The target is a nucleotidyltransferase domain-containing protein from Atribacteria.

Target sequence: MTKTAKDLTQEELKKFKESYRQRIIQQDLNLKKRFDEAWRVAQEAAQVLYKNYQATKVQVFGSLLDRSRFHLWSDIDLAVWGIPDDIYLRAYGAMIDFHPHFKIDLINPYDCSPLLREIIQKEGVEIK

Starting nanobody, numbered sequentially along the chain: QVQLQESGGGLVQAGESLRLSCAASGGTYDVYLMGWFRQAPGKEREFVASINLPAGLTYAMDFVKGRFTISRDNSKNTLYLQMNSLKPEDTAVYYCAAGLTLRGITSRESYDYWGQGTQVTVSS

The predicted pose of the binder on its target:
């Protein structure tokens, strides 16, 4: 029985497909763990905004509201109300440096695009 | 697929308490939102309360705030609704629901799975 150099055996092709499938499954498990951790980080960040920066309301929006849109480079998107103008940049800087593995994007709903404001208004989930 | 089974409904007198349970089974890995809705005769199904599973954050409508408490037992995959100080206007079929997203937590369209409902009747 003669085989050419270009032919993959059915066993070789099956092993390749199985290895690829296992990588996809593991990637999804890692994303789920990261998603759940991102929610814990968002809660911690909100407490700092309330306690240290006079925030009156904090909402999560964006990909943290939908696990299927969440990926490894996803930001934690927070909308914040009530921070006085003279300390807002300090709060913003504290959020940039808040966590080594998650980027927090702090948004002022009164100083963002109309499209983004509509998303926050319709979808935002308050953290208390 | 996720399956939801409510229990704990019944007939009670005004001012009494009742606890509803919702057992969740099947593919609950991707469930991130659970909640309770109710439907009185001749009315649309309305949101009562929900819990955000990653954060444990609860949300409840003003008409039940302070009287109803939503909670979850993670070890048993069971959602609870503790209903205190019941009123005749709380009479309804109560539905457990589960969602795959956290968008629009008060909208029935955001919940992908539903139980069959349990009747709660509050007499004066």

Every structure and every effect on binding described here was predicted by a model, not measured.

Step 1 made the mutation A55I in the nanobody's CDR2, where Ala55 rested against the target's Trp39. The change was expected to enhance affinity greatly, and it became the running best. Ile55 kept Trp39 and also reached the target's Arg40, Gln43 and Ile127. The branched hydrophobic side chain probably filled space that a methyl group had left empty.

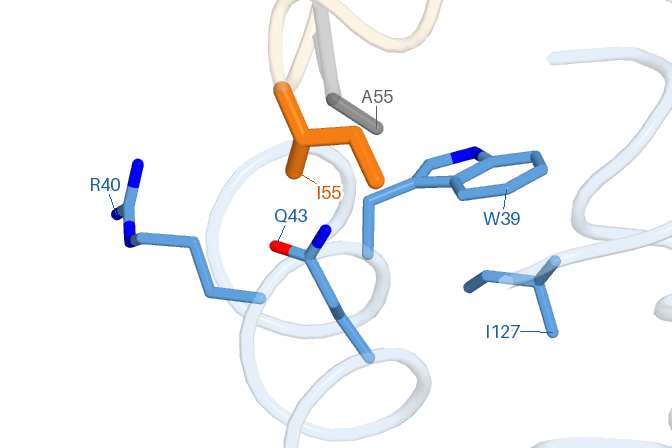
A55I beside target Trp39, Arg40, Gln43 and Ile127, with the old side chain gray, the new one orange and target residues blue. These views use one predicted model apiece and draw its polar contacts as dashes; the text counts only contacts that most of the models share.

Step 2 tried L57R+I105W. Leu57 in CDR2 lay against the target's Ile127, and Ile105 in CDR3 against its Val125. By the model, this variant was far less likely to bind, and it was dropped. No reliable pose emerged. Arginine may have been repelled by the target's nearby Lys128, or tryptophan may have been too bulky, but their effects could not be separated.

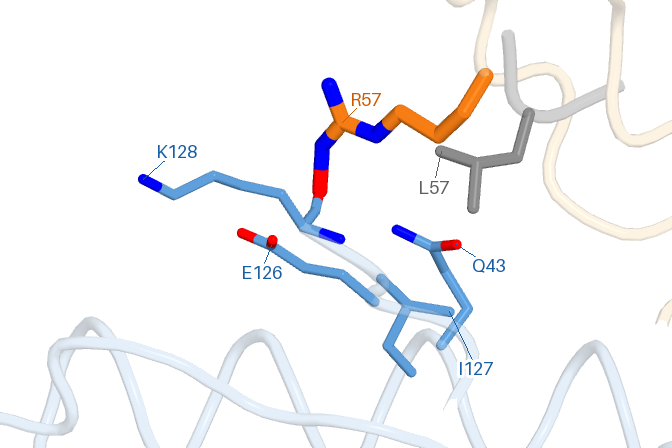
L57R with target Gln43, Glu126, Ile127 and Lys128.

Step 3 revisited the same positions with L57Q+I105L, again replacing the side chains that touched the target's Ile127 and Val125. The pair was expected to enhance affinity and was carried forward. Gln57 lay along Ile127 and Lys128 and hydrogen-bonded to the target backbone at Glu126 and Lys128, while Leu105 held on to Val125. The nanobody's Gly104 gained a backbone hydrogen bond with target Glu123, although Ile55 slipped away from Arg40 and Ile127. A neutral amide suits exposed backbone, which may explain the gain, but neither mutation was tested alone.

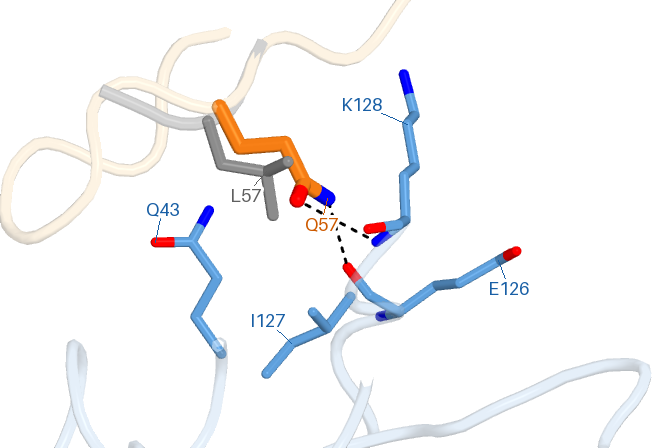
L57Q with target Gln43, Glu126, Ile127 and Lys128.

Step 4 combined Y29H+T101W. In CDR1, Tyr29 hydrogen-bonded to the target's Asp28, leaned on Leu29 and Lys32, and bonded to Lys32 through its backbone. In CDR3, Thr101 touched target Asp66. Predicted affinity fell sharply, so the running best stood. His29 retained only the Lys32 contacts. Trp101 still met Asp66, but the nanobody's Arg103 lost its packing and salt bridge there, and its Tyr59 left target Val125. A shorter ring at 29 and crowding at 101 could both have contributed.

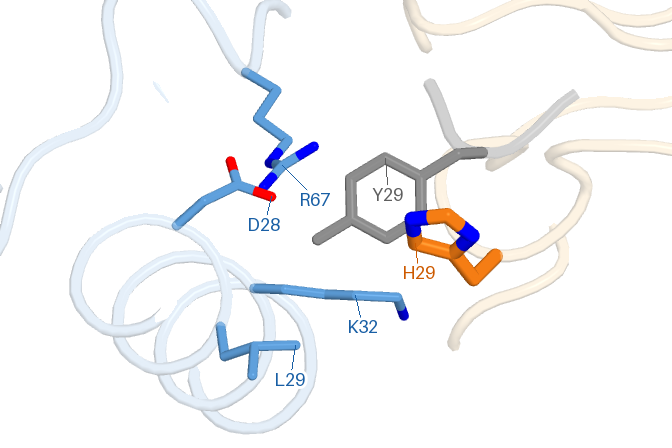
Y29H with target Asp28, Leu29, Lys32 and Arg67.

Step 5 introduced L102Y in CDR3. Leu102 nestled against the target's Trp39 and Leu65 and shared a backbone hydrogen bond with Leu65. The mutation was expected to reduce affinity greatly and was rejected. Tyr102 kept the Leu65 contacts but exchanged Trp39 for Val125. The nanobody's Ile55 regained Arg40 and Ile127, yet its Tyr32 lost a hydrogen bond to Lys32 and its Arg103 stopped packing against Leu65 and Asp66. The long, flat ring apparently could not sit where leucine had, and disturbed its neighbors.

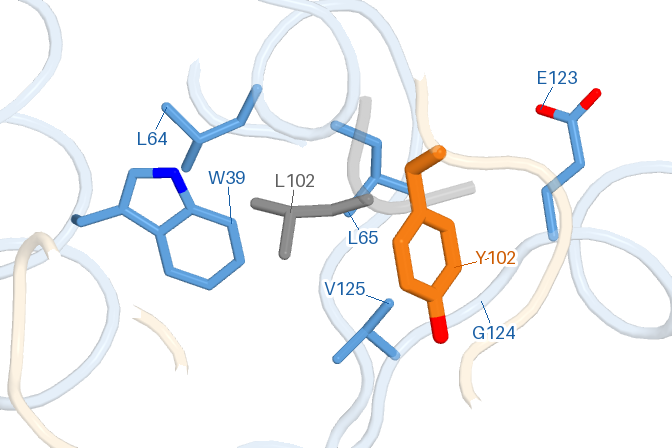
L102Y with target Trp39, Leu64, Leu65, Glu123, Gly124 and Val125.

Step 6 tested I55Y, replacing an isoleucine that then touched the target's Trp39 and Gln43. Binding became much less likely in the model, and Ile55 stayed. The variant could not be placed with confidence. Taken with step 1, this suggested that the site had room for more than alanine, but not for a rigid aromatic ring.

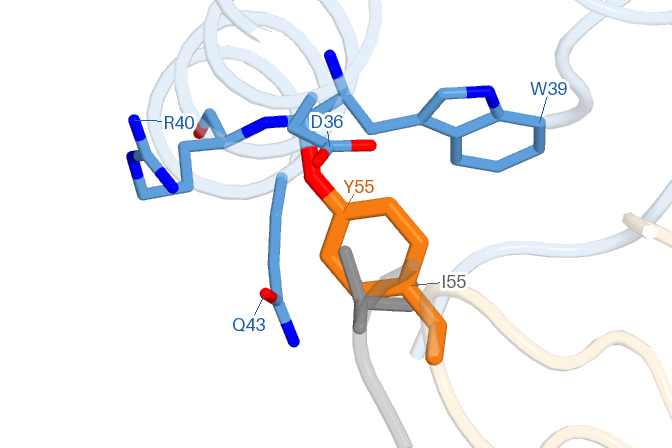
I55Y with target Asp36, Trp39, Arg40 and Gln43.

Step 7 made R108A, at a CDR3 arginine with no consistent target contact. Expected affinity was essentially unchanged, and the running best kept its arginine. Ala108 made no lasting contact either, so the position probably contributed little to the interface.

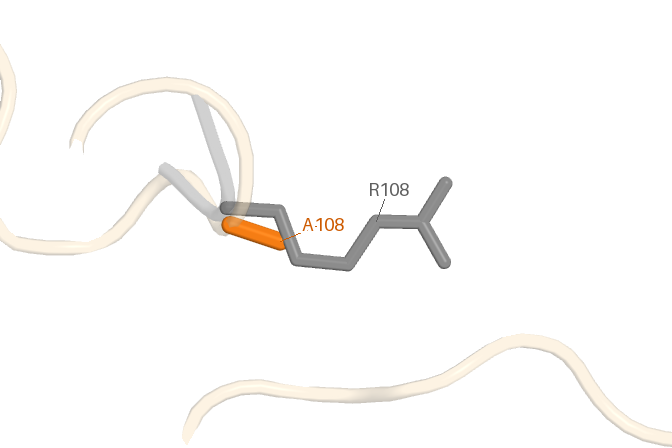
R108A, with no target residue close enough to be drawn.

Step 8 paired Y59N+T101V. Tyr59 in CDR2 lay on the target's Val125 and hydrogen-bonded to the Glu126 backbone, while Thr101 touched target Asp66. The model judged the variant more likely to bind, making it the running best. Asn59 had no stable contact, Val101 stayed against Asp66, and Ile55 recovered Arg40 and Ile127. Meanwhile, the nanobody's Asp30 lost a salt bridge with target Arg67, its Arg103 came off Asp66, and its Gly104 lost the bond to Glu123. Valine preserves threonine's shape without the hydroxyl, and Ile55 may have seated better, but the contacts did not clearly explain the gain or assign it to either mutation.

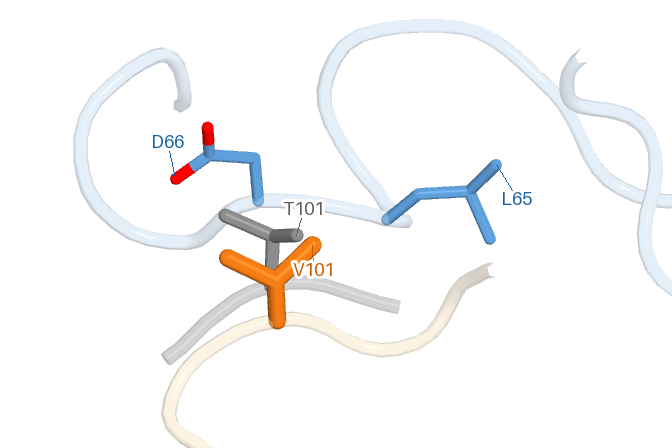
T101V with target Leu65 and Asp66.

Step 9 turned to R103F. The nanobody's Arg103 lay against the target's Leu65 and Glu123, close to the like charge of Arg69. A large drop in affinity was predicted, and the mutation was discarded. Phe103 touched only Leu65. Any relief from repulsion seemed to be outweighed by the loss of a flexible, positive side chain near the acidic Asp66 and Glu123.

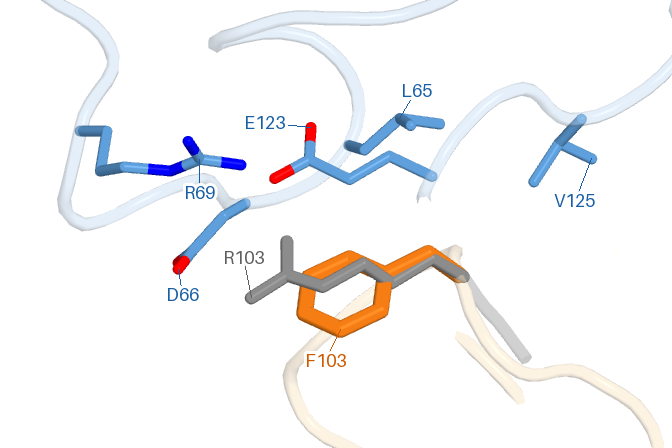
R103F with target Leu65, Asp66, Arg69, Glu123 and Val125.

Step 10 tried Y29D+I55Y. Tyr29 engaged the target's Asp28, Leu29 and Lys32, and Ile55 touched its Trp39, Arg40, Gln43 and Ile127. Together the mutations were expected to reduce affinity severely, and neither was kept. The model found no dependable pose. I55Y alone had done the same in step 6, so it may have been sufficient here, leaving the effect of Asp29 unclear.

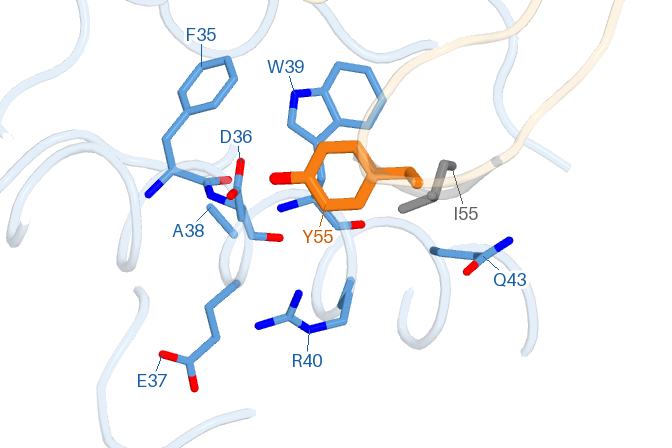
I55Y, with the variant overlaid on the earlier design's pose, beside target Phe35 through Arg40 and Gln43.

Step 11 applied Y29D+R103M, replacing the tyrosine at the target's Asp28, Leu29 and Lys32 and the arginine at its Leu65 and Glu123. This design was less likely to bind, by the model, and was set aside. Asp29 only grazed Lys32, whereas Met103 preserved the contacts with Leu65 and Glu123. Methionine resembles arginine's flexible stem but lacks its charge. The loss could have come from that missing charge, from the missing ring at 29, or from placing an acid near target Asp28.

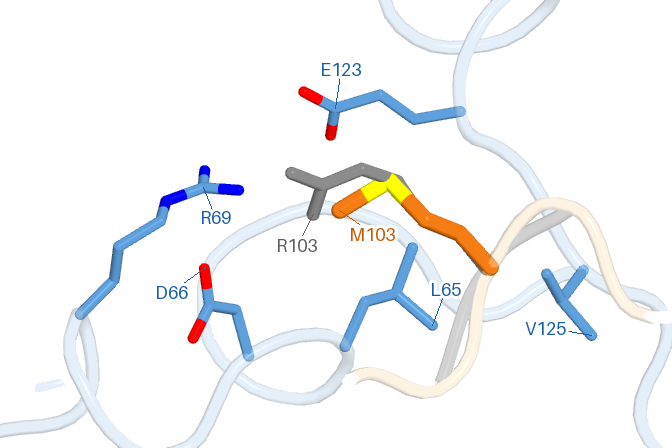
R103M with target Leu65, Asp66, Arg69, Glu123 and Val125.

Step 12 changed adjacent CDR3 residues with V101P+L102M. Val101 touched the target's Asp66, and Leu102 fitted against Phe35, Trp39 and Leu65, with its backbone bonded to Leu65. Affinity was expected to fall steeply, so the running best remained. No trustworthy pose was obtained. Proline may have bent the loop away from that backbone bond, or methionine may have filled the hydrophobic patch less well than branched leucine.

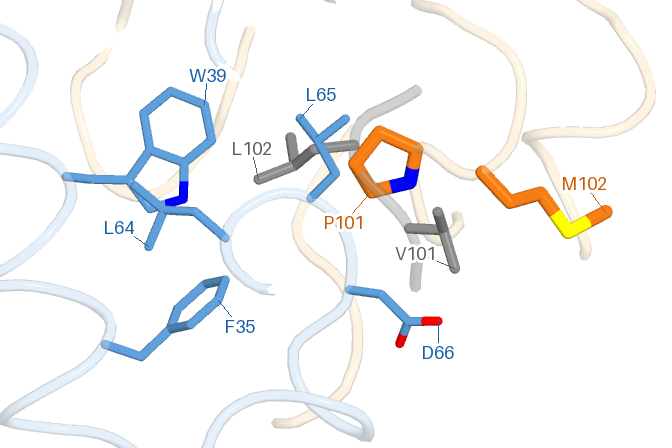
V101P+L102M, overlaid on the earlier design's pose, with target Phe35, Trp39, Leu64, Leu65 and Asp66.

Step 13 tested Y29S+R103L, again removing the tyrosine that met the target's Asp28, Leu29 and Lys32 and the arginine that met its Leu65 and Glu123. The model rated binding far less likely, and the pair was dropped. Ser29 scarcely reached Lys32, while Leu103 still touched both Leu65 and Glu123. The contacts resembled those in step 11 and did not explain the larger loss. Both variants lacked the ring at 29 and the charge at 103, and either absence could have mattered.

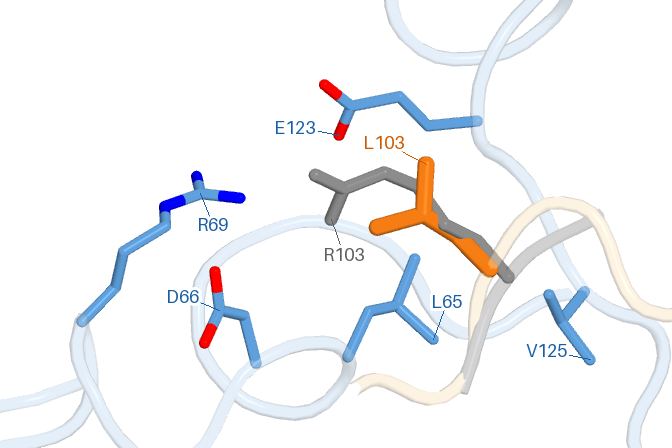
R103L with target Leu65, Asp66, Arg69, Glu123 and Val125.

Step 14 made R103N alone, at the arginine spanning the target's Leu65 and Glu123. It was expected to reduce affinity greatly, and Arg103 was retained. Asn103 touched Glu123 but not Leu65, and a restored salt bridge between nanobody Asp30 and target Arg67 did not compensate. With phenylalanine keeping only Leu65 and asparagine only Glu123, the position seemed to call for reach across both, and perhaps for positive charge as well.

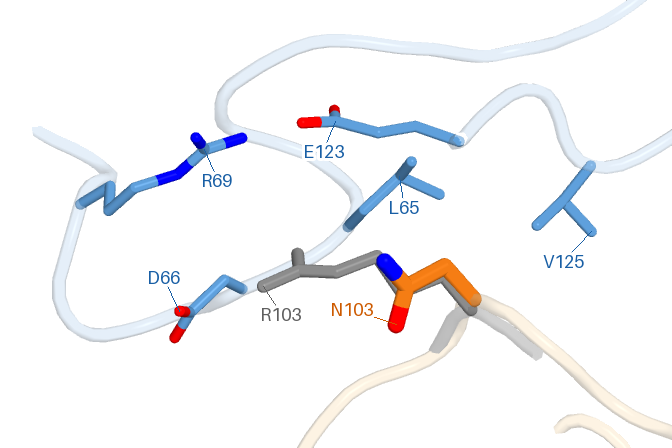
R103N with target Leu65, Asp66, Arg69, Glu123 and Val125.

Step 15 combined I55A+G104R. Ile55 contacted the target's Trp39, Arg40, Gln43 and Ile127, while Gly104 in CDR3 had no persistent contact. Predicted affinity was much lower, and the variant was not adopted. Ala55 reached only Trp39, Arg104 found no steady partner, and the nanobody's Gln57 lost its hydrogen bonds to the target backbone. Salt bridges from nanobody Asp30 to target Arg67 and from nanobody Arg103 to target Glu123 did not rescue it. Undoing step 1 was a plausible cause, although replacing a flexible glycine may also have strained the loop.

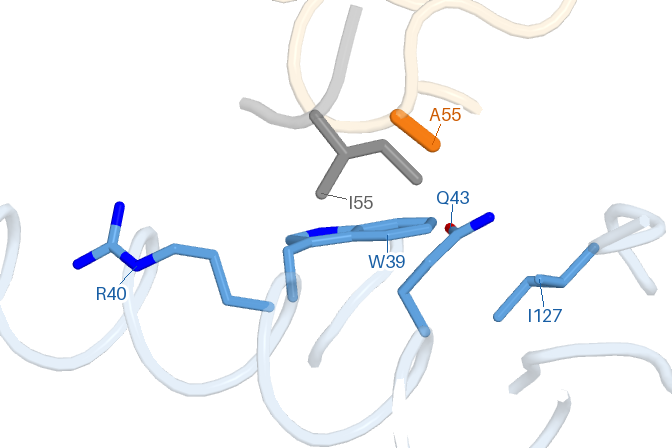
I55A with target Trp39, Arg40, Gln43 and Ile127.

Step 16 introduced N52R+I55S in CDR2. Asn52 just brushed the target's Trp39, and Ile55 sat against Trp39, Arg40, Gln43 and Ile127. The result was far less likely to bind in the model, leaving the running best in place. Its pose could not be established. Small, polar serine probably gave up isoleucine's packing, and arginine may have crowded Trp39, but neither effect was isolated.

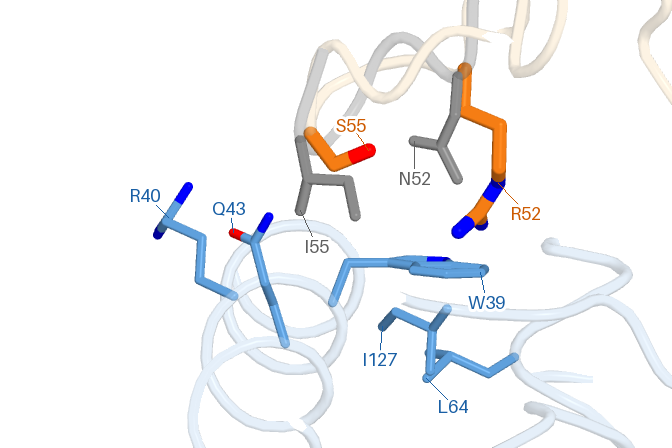
N52R+I55S, overlaid on the earlier design's pose, with target Trp39, Arg40, Gln43, Leu64 and Ile127.

The best design overall came from step 8 and carried A55I+L57Q+Y59N+T101V+I105L. It had a confidently modelled interface and was expected to bind far more strongly than the starting nanobody.

Final sequence: QVQLQESGGGLVQAGESLRLSCAASGGTYDVYLMGWFRQAPGKEREFVASINLPIGQTNAMDFVKGRFTISRDNSKNTLYLQMNSLKPEDTAVYYCAAGLVLRGLTSRESYDYWGQGTQVTVSS

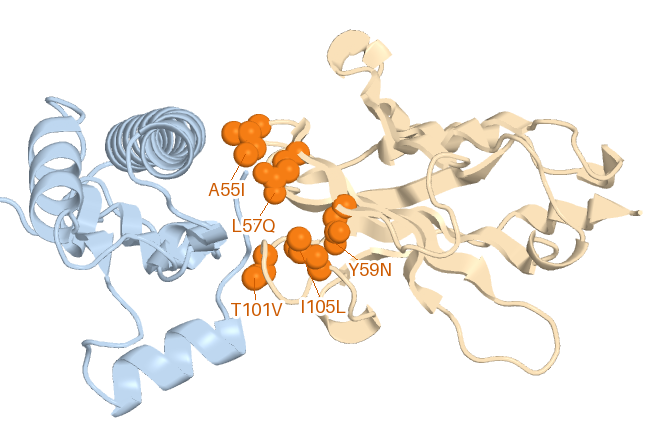
The whole final complex, with the target pale blue, the nanobody pale orange and side chains that differ from the start as orange spheres.

For this target, the predictions favored medium-sized, branched hydrophobic side chains around its Trp39. The nanobody's Ile55 gave the clearest gain, and Leu102 covered target Phe35, Trp39 and Leu65 while bonding to the Leu65 backbone. Pro54 also lay on Trp39, though it was never varied. At position 103 the model preferred arginine, long and positive, across target Leu65 and Glu123, despite the nearby Arg69.

Around this core, the predictions favored a neutral amide at nanobody position 57 for the target's C-terminal backbone, a compact valine at 101 beside Asp66, and leucine at 105 on Val125, although each arrived with another mutation. In CDR1, Tyr29 held the target's Asp28, Leu29 and Lys32, and the untested Tyr32 engaged Lys32, Phe35 and Arg67. The side chains of Tyr59 and Arg108 appeared dispensable.

The predictions argued most directly against tyrosine at 55 or 102 and against phenylalanine or asparagine at 103. On the weaker evidence of paired mutations, they also discouraged shrinking 29 or 55, placing arginine at 52, 57 or 104, and using tryptophan at 101 or 105 or proline at 101.